Q: The target is an MmcQ/YjbR family DNA-binding protein from Pseudomonadota: MVAASKGITPHQVEALCGHWPGVTRDIKWGAELVFSVGSKMFVVMPVDGGRIAFKVEDDRFLELTDQPGIIASPYLARARWVSVVEPQRFTAKELSEHIRTAYGLVRARLTKKLQAELGEWPLPKEKHE

The starting binder is a nanobody: QVQLAESGGGLVQAGGSLRLSCAASGRLSNKLAMGWFRQAPGKERDFVAGIFRLFGKTYYADSVKGRFTITRDNYKNTLYLQMDSLKPEDTAVYYCKGAFFDEDTNTLEEVWGQGTLVTVSS

Computed backbone of the complex, before any changes:
């Protein structure tokens, strides 16, 4: 069996979330890739890869920061961000689900008007796919 | 609001050194990033060096690596740029830029200083 992909690259993160409703992409200070919805960040990582940080649920923050390779994000812990400092401990699929959750959390705190303009999330699954 | 004030610019001969300072004042929230940009006559504002505190990383533009060193003094809320082995092509207005994170709104606020002129003569 082919081993599951470990960690996640900036290219994979862009492919995952770059087209989600209302997402904007920015590279800050020539080096930090930031994705936002409604001008609010939900995931940040260096353009050269490695570590990644994202917002998590309030009630999962302690559980996540108790896992090897995940810490409370320096300077962002009160906002319930975590940093994955050992991304090789996680599959790209696991990290993608965290990024998806982060987008949903940040989006849900936008004004109701803006949320309506962005459409439904998660996207509905059609029966005939 | 946050204010950024640069100082330390001036005229220097090629091969010389200068140290720029950027003092931050005002209502300081979490300082997520601070850095230096420069704008030469007729050109766009380009990144020079920065500290991004989320990952503890310091970044330099390729054109200044090995010659410029960025440091900070947390007690004084001051960012420094030590510029050594200066070249005429380093002549520019140097701007400090800061990014401050509001943990309550998940918003990143960016602020520019007014700039300080560095002129490197041949």
């Amino acid at each position: 069996m082919v081993a599951a992909s470990k960690g996640i690259t900036p290219h994979q993160v862009e492919a995952l979330c770059g087209h989600w409703p209302g997402v904007t992409r920015d590279i800050k200070w020539g080096a930090e890739l930031v994705f936002s919805v409604g001008s609010k960040m939900f995931v940040v990582m260096p353009v050269d890869g490695g570590r990644i940080a994202f917002k998590v649920e309030d009630d999962r923050f302690l559980e996540l920061t108790d896992q090897p390779g995940i810490i409370a994000s320096p300077y962002l812990a009160r906002a319930r961000w975590v940093s994955v400092v050992e991304p090789q401990r996680f599959t790209a699929k696991e990290l993608s689900e965290h990024i998806r959750t982060a987008y949903g959390l940040v989006r849900a705190r936008l004004t109701k008007k803006l949320q309506a303009e962005l459409g439904e999330w998660p996207l509905p699954k059609e029966k005939h796919e | 609001q946050v204010q950024l004030a640069e100082s330390g610019g001036g005229l220097v001969q090629a091969g010389g050194s200068l140290r720029l300072s950027c003092a931050a004042s005002g209502r300081l929230s979490n300082k997520l990033a601070m850095g230096w940009f420069r704008q030469a006559p007729g050109k766009e504002r380009d990144f020079v060096a920065g500290i991004f505190r989320l990952f503890g990383k310091t970044y330099y533009a390729d054109s200044v690596k090995g010659r410029f060193t960025i440091t900070r003094d947390n007690y004084k809320n001051t960012l420094y740029l030590q510029m050594d082995s200066l070249k005429p092509e380093d002549t520019a207005v140097y701007y400090c830029k800061g990014a401050f994170f509001d943990e309550d709104t998940n918003t990143l606020e960016e602020v520019w200083g007014q700039g300080t002129l560095v002129t490197v003569s041949s």

How does it sit?

A: Every structure and binding effect here is computed, not measured. Numbering runs sequentially along each chain. The binder's CDR2 covers the strands around target Val44, CDR3 reaches target Met41 and Arg78, and framework and loop residues surround target Trp29.

Q: Binder Phe52 touches target Trp29, Glu32 and Val44, while binder Phe55 lies against target Glu32, Val44 to Pro46, and Arg51 to Ala53. What's the binding outcome of Phe52Leu + Phe55Ile?

A: No meaningful shift is predicted, so the starting design remains the template, the best so far. Leu52 keeps only target Trp29, and Ile55 covers a smaller patch. The contacts don't explain why this costs so little.

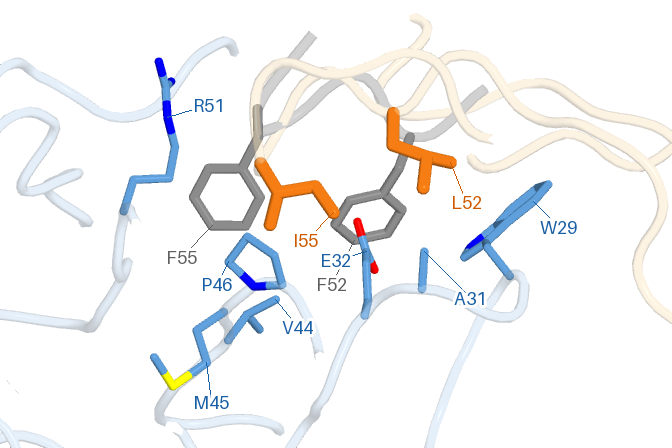
Phe52Leu + Phe55Ile, old side chains gray and new orange, with target Trp29, Glu32 and Pro46 in blue. Dashes in these pictures mark polar contacts in a single prediction; a bond that most other predictions lack is treated as absent in the text.

Q: Is the effect of Phe52Ser alone, removing that same ring, positive, negative or null?

A: Positive for predicted affinity, and this candidate becomes the template. Ser52 hydrogen-bonds to target Glu32, whose carboxylate probably prefers a small hydroxyl to a hydrophobic neighbor.

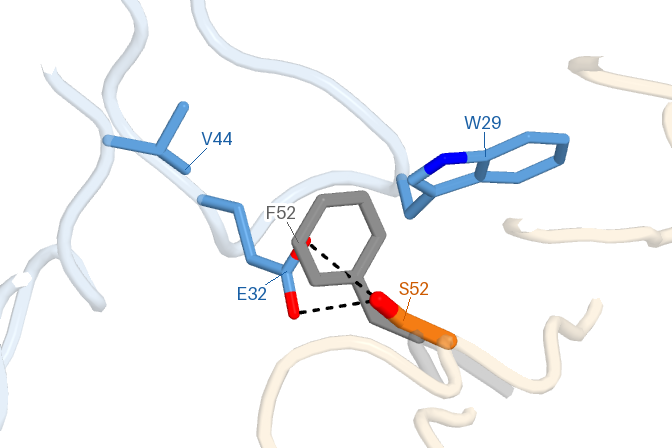
Phe52Ser with target Trp29, Glu32 and Val44.

Q: Binder Leu32 meets target Leu76, and binder Lys97 rests on target Trp29, which binder Gly35 grazes. Would binding be better or worse after Leu32Met + Gly35Ser + Lys97Thr?

A: Far worse, by prediction. No reliable bound arrangement emerges, so the contacts cannot single out a cause.

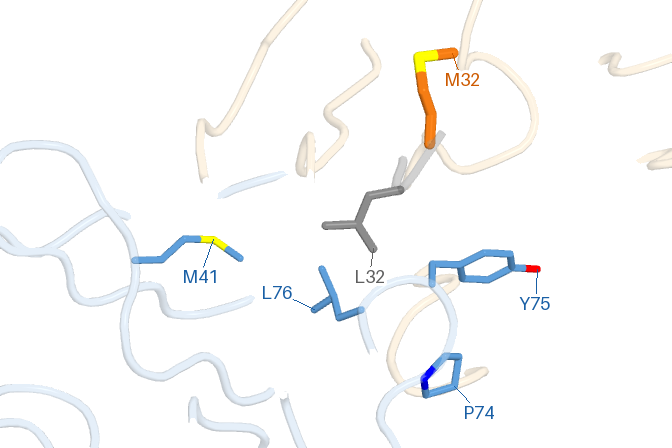
Leu32Met with target Tyr75 and Leu76.

Q: Binder Glu103 salt-bridges target Arg78 and hydrogen-bonds to the backbone there, while binder Asn106 hydrogen-bonds to target Met41 and Trp81. Is binding diminished in Glu103Phe + Asn106Asp?

A: No, it is predicted to be enhanced, and both substitutions join the template. Phe103 lies against target Arg78 and Ala79, and Asp106 salt-bridges target Arg109. Nonpolar packing, the new charge pair or both may outweigh the lost polar bonds.

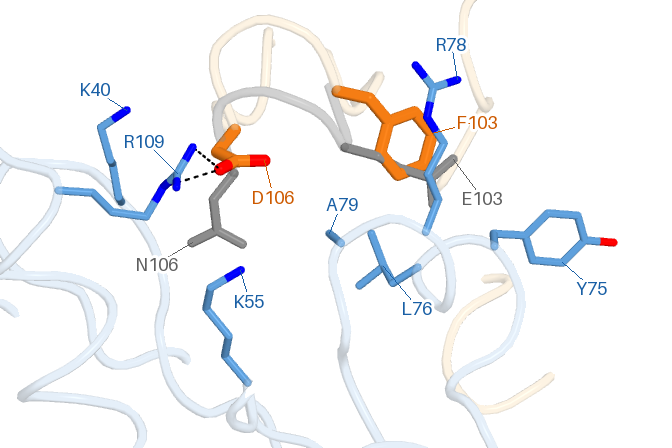
Glu103Phe + Asn106Asp with target Arg78, Ala79 and Arg109.

Q: Binder Lys31 has no stable partner, Lys57 brushes target Pro46 and Asp48, and binder Phe101 covers target Met41, Leu76 and Ala79. How does Lys31Glu + Lys57Ser + Phe101Trp stack up against the template?

A: Ahead on predicted binding, so it takes over. Trp101 covers the same patch, Glu31 grazes target Tyr75, and Ser57 makes no lasting contact. The larger ring may fill that hydrophobic patch better, though its contribution isn't isolated.

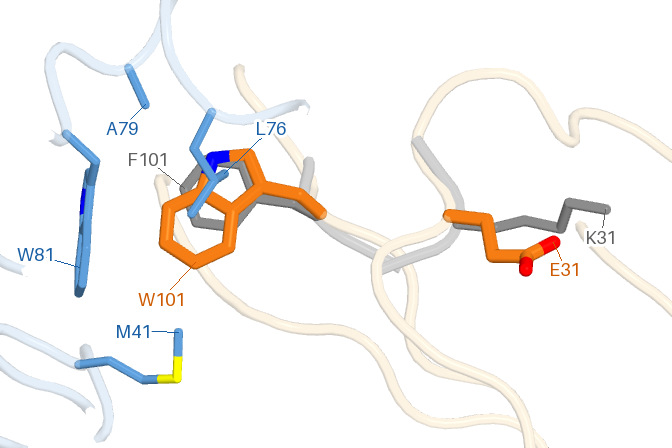
Lys31Glu + Phe101Trp with target Met41, Leu76 and Ala79.

Q: Binder Gly35 skims target Trp29, and binder Leu54 sits on target Val44 and Ala53. What's the outcome of Gly35Pro + Leu54Ala?

A: A large reduction in modelled binding. Pro35 meets target Trp29, but binder Phe37 and Lys97 lose it. Ala54 trades its packing for a backbone hydrogen bond to target Ser83. Either loss of packing could be responsible.

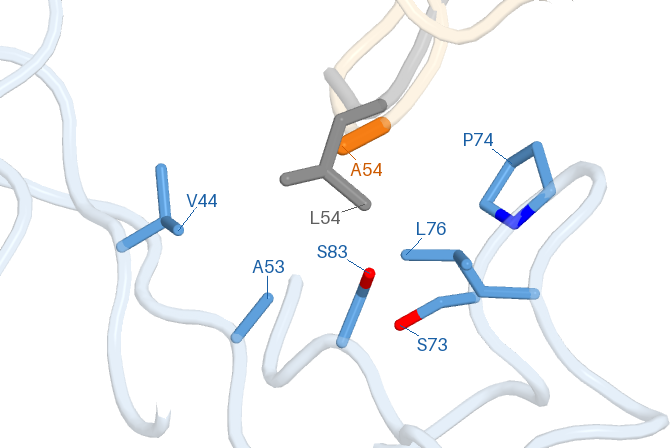
Leu54Ala with target Val44, Ala53 and Ser83.

Q: Binder Leu32 lies against target Tyr75 and Leu76, and binder Gly98 just reaches target Trp29. Would the nanobody bind better or worse after Leu32Phe + Gly98Arg?

A: Much worse, the prediction suggests, with no dependable placement on the target. Both substitutions add bulk, but crowding is only a guess.

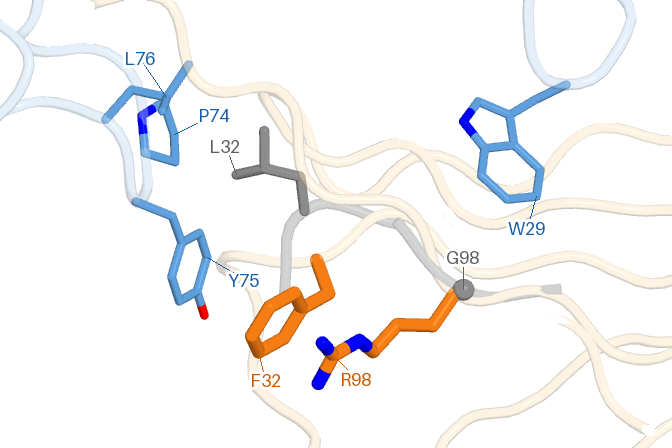
Leu32Phe + Gly98Arg laid onto the template's pose, with target Trp29, Tyr75 and Leu76.

Q: Is binding diminished when Leu32Asp alone replaces that leucine?

A: Yes, predicted binding is diminished. Asp32 holds no lasting contact, probably because a short, charged side chain cannot replace leucine's hydrophobic fit against target Tyr75 and Leu76.

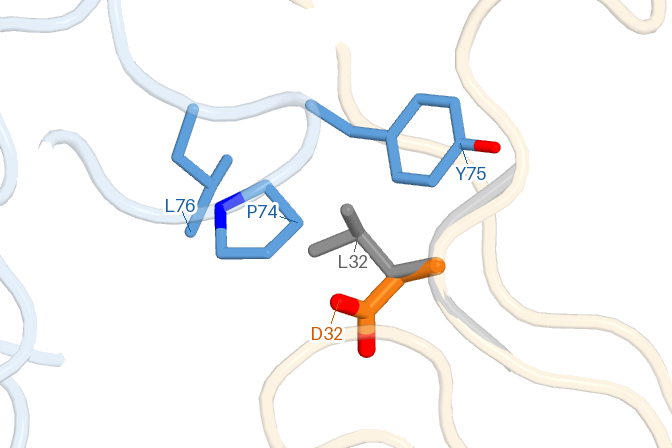
Leu32Asp with target Pro74, Tyr75 and Leu76.

Q: With binder Gly98 grazing target Trp29 and binder Phe103 on target Arg78 and Ala79, how does Gly98Lys + Phe103Met compare?

A: Roughly level in predicted binding, so the template stays. Both new residues keep the old contacts. Methionine seems an adequate nonpolar stand-in, and position 98 can apparently accept a long side chain.

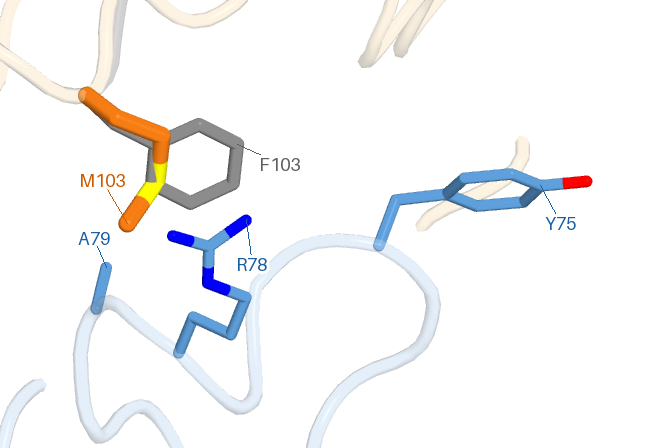
Phe103Met with target Tyr75, Arg78 and Ala79.

Q: What's the outcome of Gly35Leu + Phe103Met, changing that phenylalanine and another glycine at the edge of target Trp29?

A: A predicted reduction in binding. Met103 keeps the packing, and Leu35 meets target Trp29 while binder Phe37 and Phe47 lose it. Since the previous candidate tolerates Met103, suspicion falls on leucine displacing those rings.

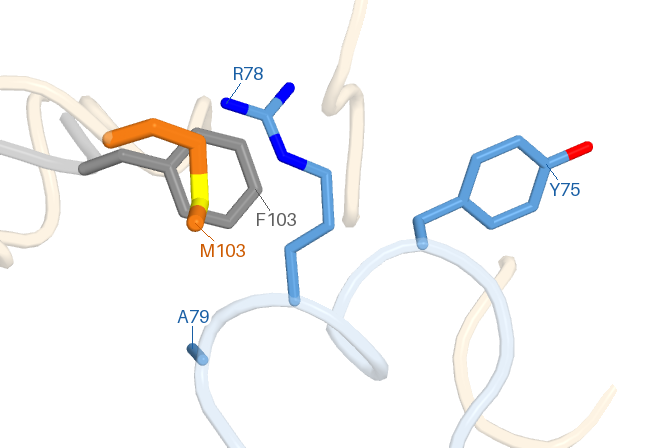
Phe103Met beside target Arg78 and Ala79.

Q: Binder Ser52 hydrogen-bonds to target Glu32, and binder Lys97 leans on target Trp29. Is Ser52Asp + Lys97Pro positive, negative or null for affinity?

A: Strongly negative in the prediction, which yields no trustworthy complex. Aspartate may repel target Glu32, and proline may distort the binder's backbone.

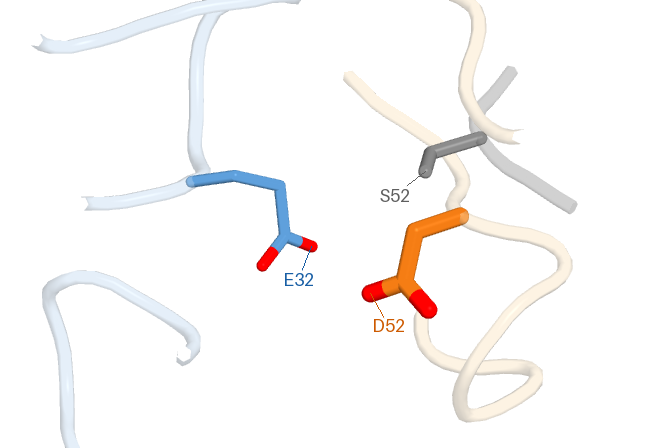
Ser52Asp with target Glu32.

Q: Binder Glu31 brushes target Tyr75, and binder Trp101 spans target Met41, Leu76 and Ala79. Is binding better or worse after Glu31Tyr + Trp101His?

A: Far worse, as modelled. Tyr31 still only brushes target Tyr75, while His101 retains just target Leu76. The smaller, more polar ring probably covers the hydrophobic patch poorly, though Tyr31 could contribute.

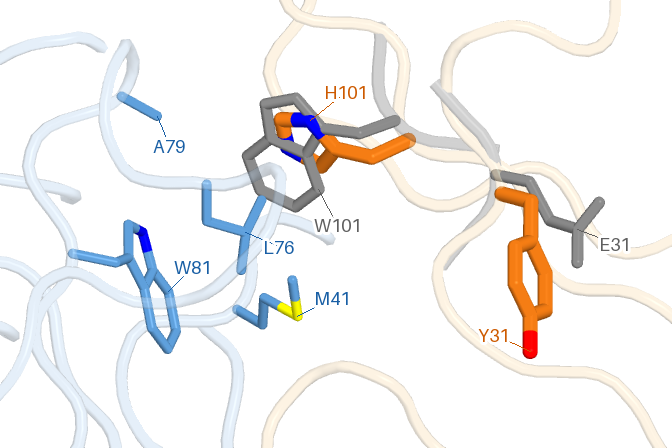
Glu31Tyr + Trp101His with target Met41, Leu76 and Ala79.

Q: Binder Arg53 hydrogen-bonds to target Tyr75, binder Phe55 fills the site around target Val44, and binder Phe103 covers target Arg78 and Ala79. Is binding diminished in Arg53Glu + Phe55Ala + Phe103Leu?

A: Yes, predicted binding falls sharply. Glu53 touches the tyrosine without the hydrogen bond, Ala55 reaches only target Glu32 and Pro46, and Leu103 keeps its partners. Emptying the phenylalanine's site at 55 is a plausible cause, but isn't isolated.

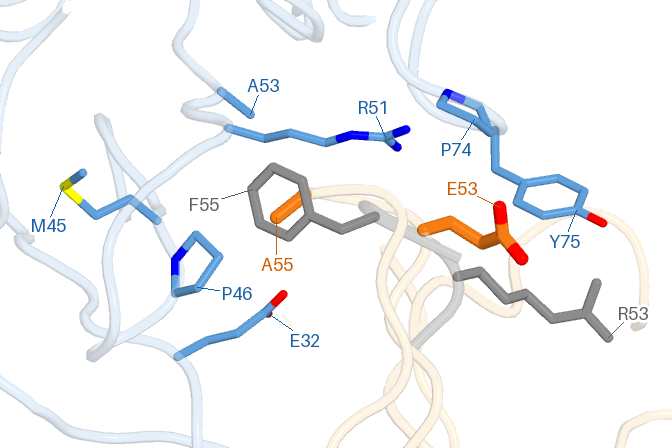
Arg53Glu + Phe55Ala with target Glu32, Pro46 and Tyr75.

Q: How does Ser52Asp + Phe55Met + Phe103Leu stack up, replacing those same rings and the serine bonded to target Glu32?

A: Far behind the template on computed binding. Asp52 puts a negative charge beside target Glu32, Met55 misses target Met45, Ile52 and Ala53, and Leu103 packs as before. Repulsion and thinner packing may both matter.

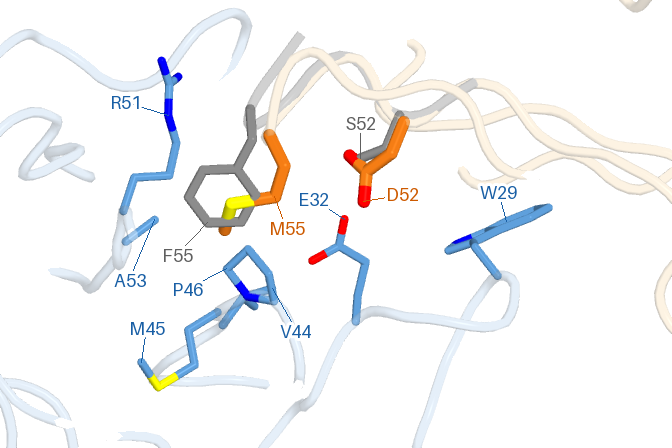
Ser52Asp + Phe55Met with target Glu32, Val44 and Pro46.

Q: Binder Met34 skims target Trp29, and binder Asp106 pairs with target Arg109. What's the outcome of Met34Pro + Asp106Glu?

A: A reduction in expected binding. Glu106 preserves the salt bridge, but Pro34 has no stable contact, and binder Phe37 and Lys97 lose target Trp29. Proline may disturb the strand supporting that site.

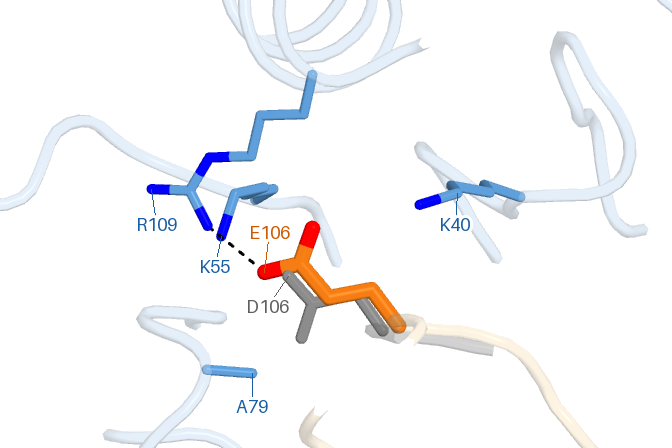
Asp106Glu with target Lys40, Lys55 and Arg109.

Q: Binder Leu108 rests against target Lys28. Is the effect of Leu108His positive, negative or null?

A: Strongly negative for predicted affinity. His108 still touches target Lys28, while elsewhere binder Leu32 loses target Tyr75. Leucine may suit lysine's hydrocarbon stem better, but the contacts don't explain so large a drop.

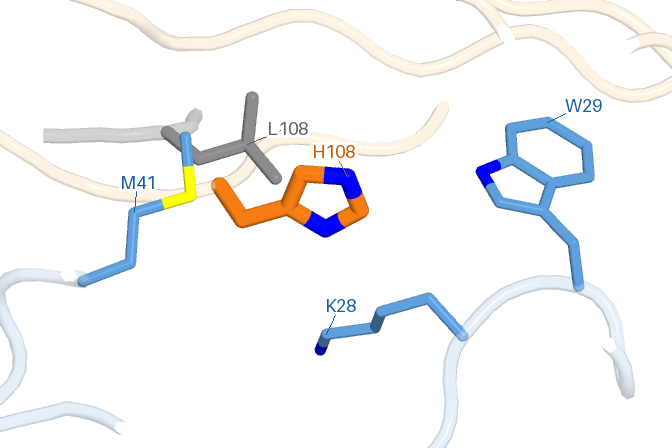
Leu108His with target Lys28, Trp29 and Met41.

Q: Which design comes out best overall?

A: The one carrying Lys31Glu + Phe52Ser + Lys57Ser + Phe101Trp + Glu103Phe + Asn106Asp. Its interface is confidently modelled, and it is predicted to bind far better than the start: QVQLAESGGGLVQAGGSLRLSCAASGRLSNELAMGWFRQAPGKERDFVAGISRLFGSTYYADSVKGRFTITRDNYKNTLYLQMDSLKPEDTAVYYCKGAFWDFDTDTLEEVWGQGTLVTVSS

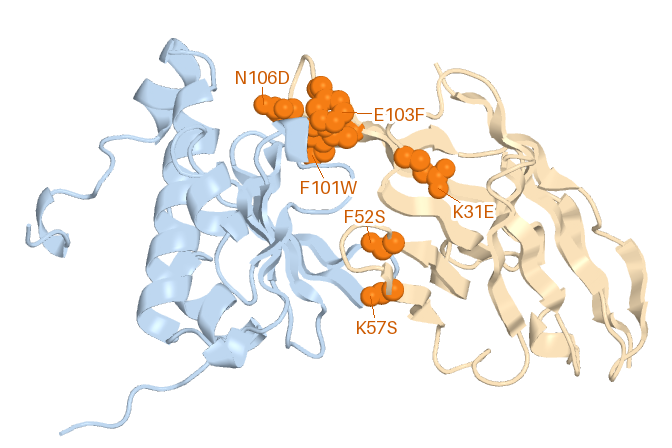
The whole final complex, target pale blue and binder pale orange, with side chains that differ from the start as orange spheres.

Q: What does this target want from a binder?

A: The predictions favor broad hydrophobic coverage. Binder Phe37 and Phe47 meet target Trp29, with help from binder Ala33 and Lys97. Binder Leu54 and Phe55 cover the strands around target Val44, and binder Leu32 sits on target Tyr75 and Leu76. CDR3 does best with a large aromatic at 101, a nonpolar side chain at 103 and leucine at 108.

Around that packing, they favor matched polar partners: a small hydroxyl at 52 for target Glu32, and an acid at 106 for target Arg109. The best design also keeps binder Arg53 on target Tyr75 and binder Glu110 on target Lys28.

They disfavor aspartate at 32 and histidine at 108. With less certainty, because the substitutions come in combinations, they also argue against an acid at 52, smaller side chains at 54 or 101, alanine at 55, replacing Gly35, and proline at 34 or 97.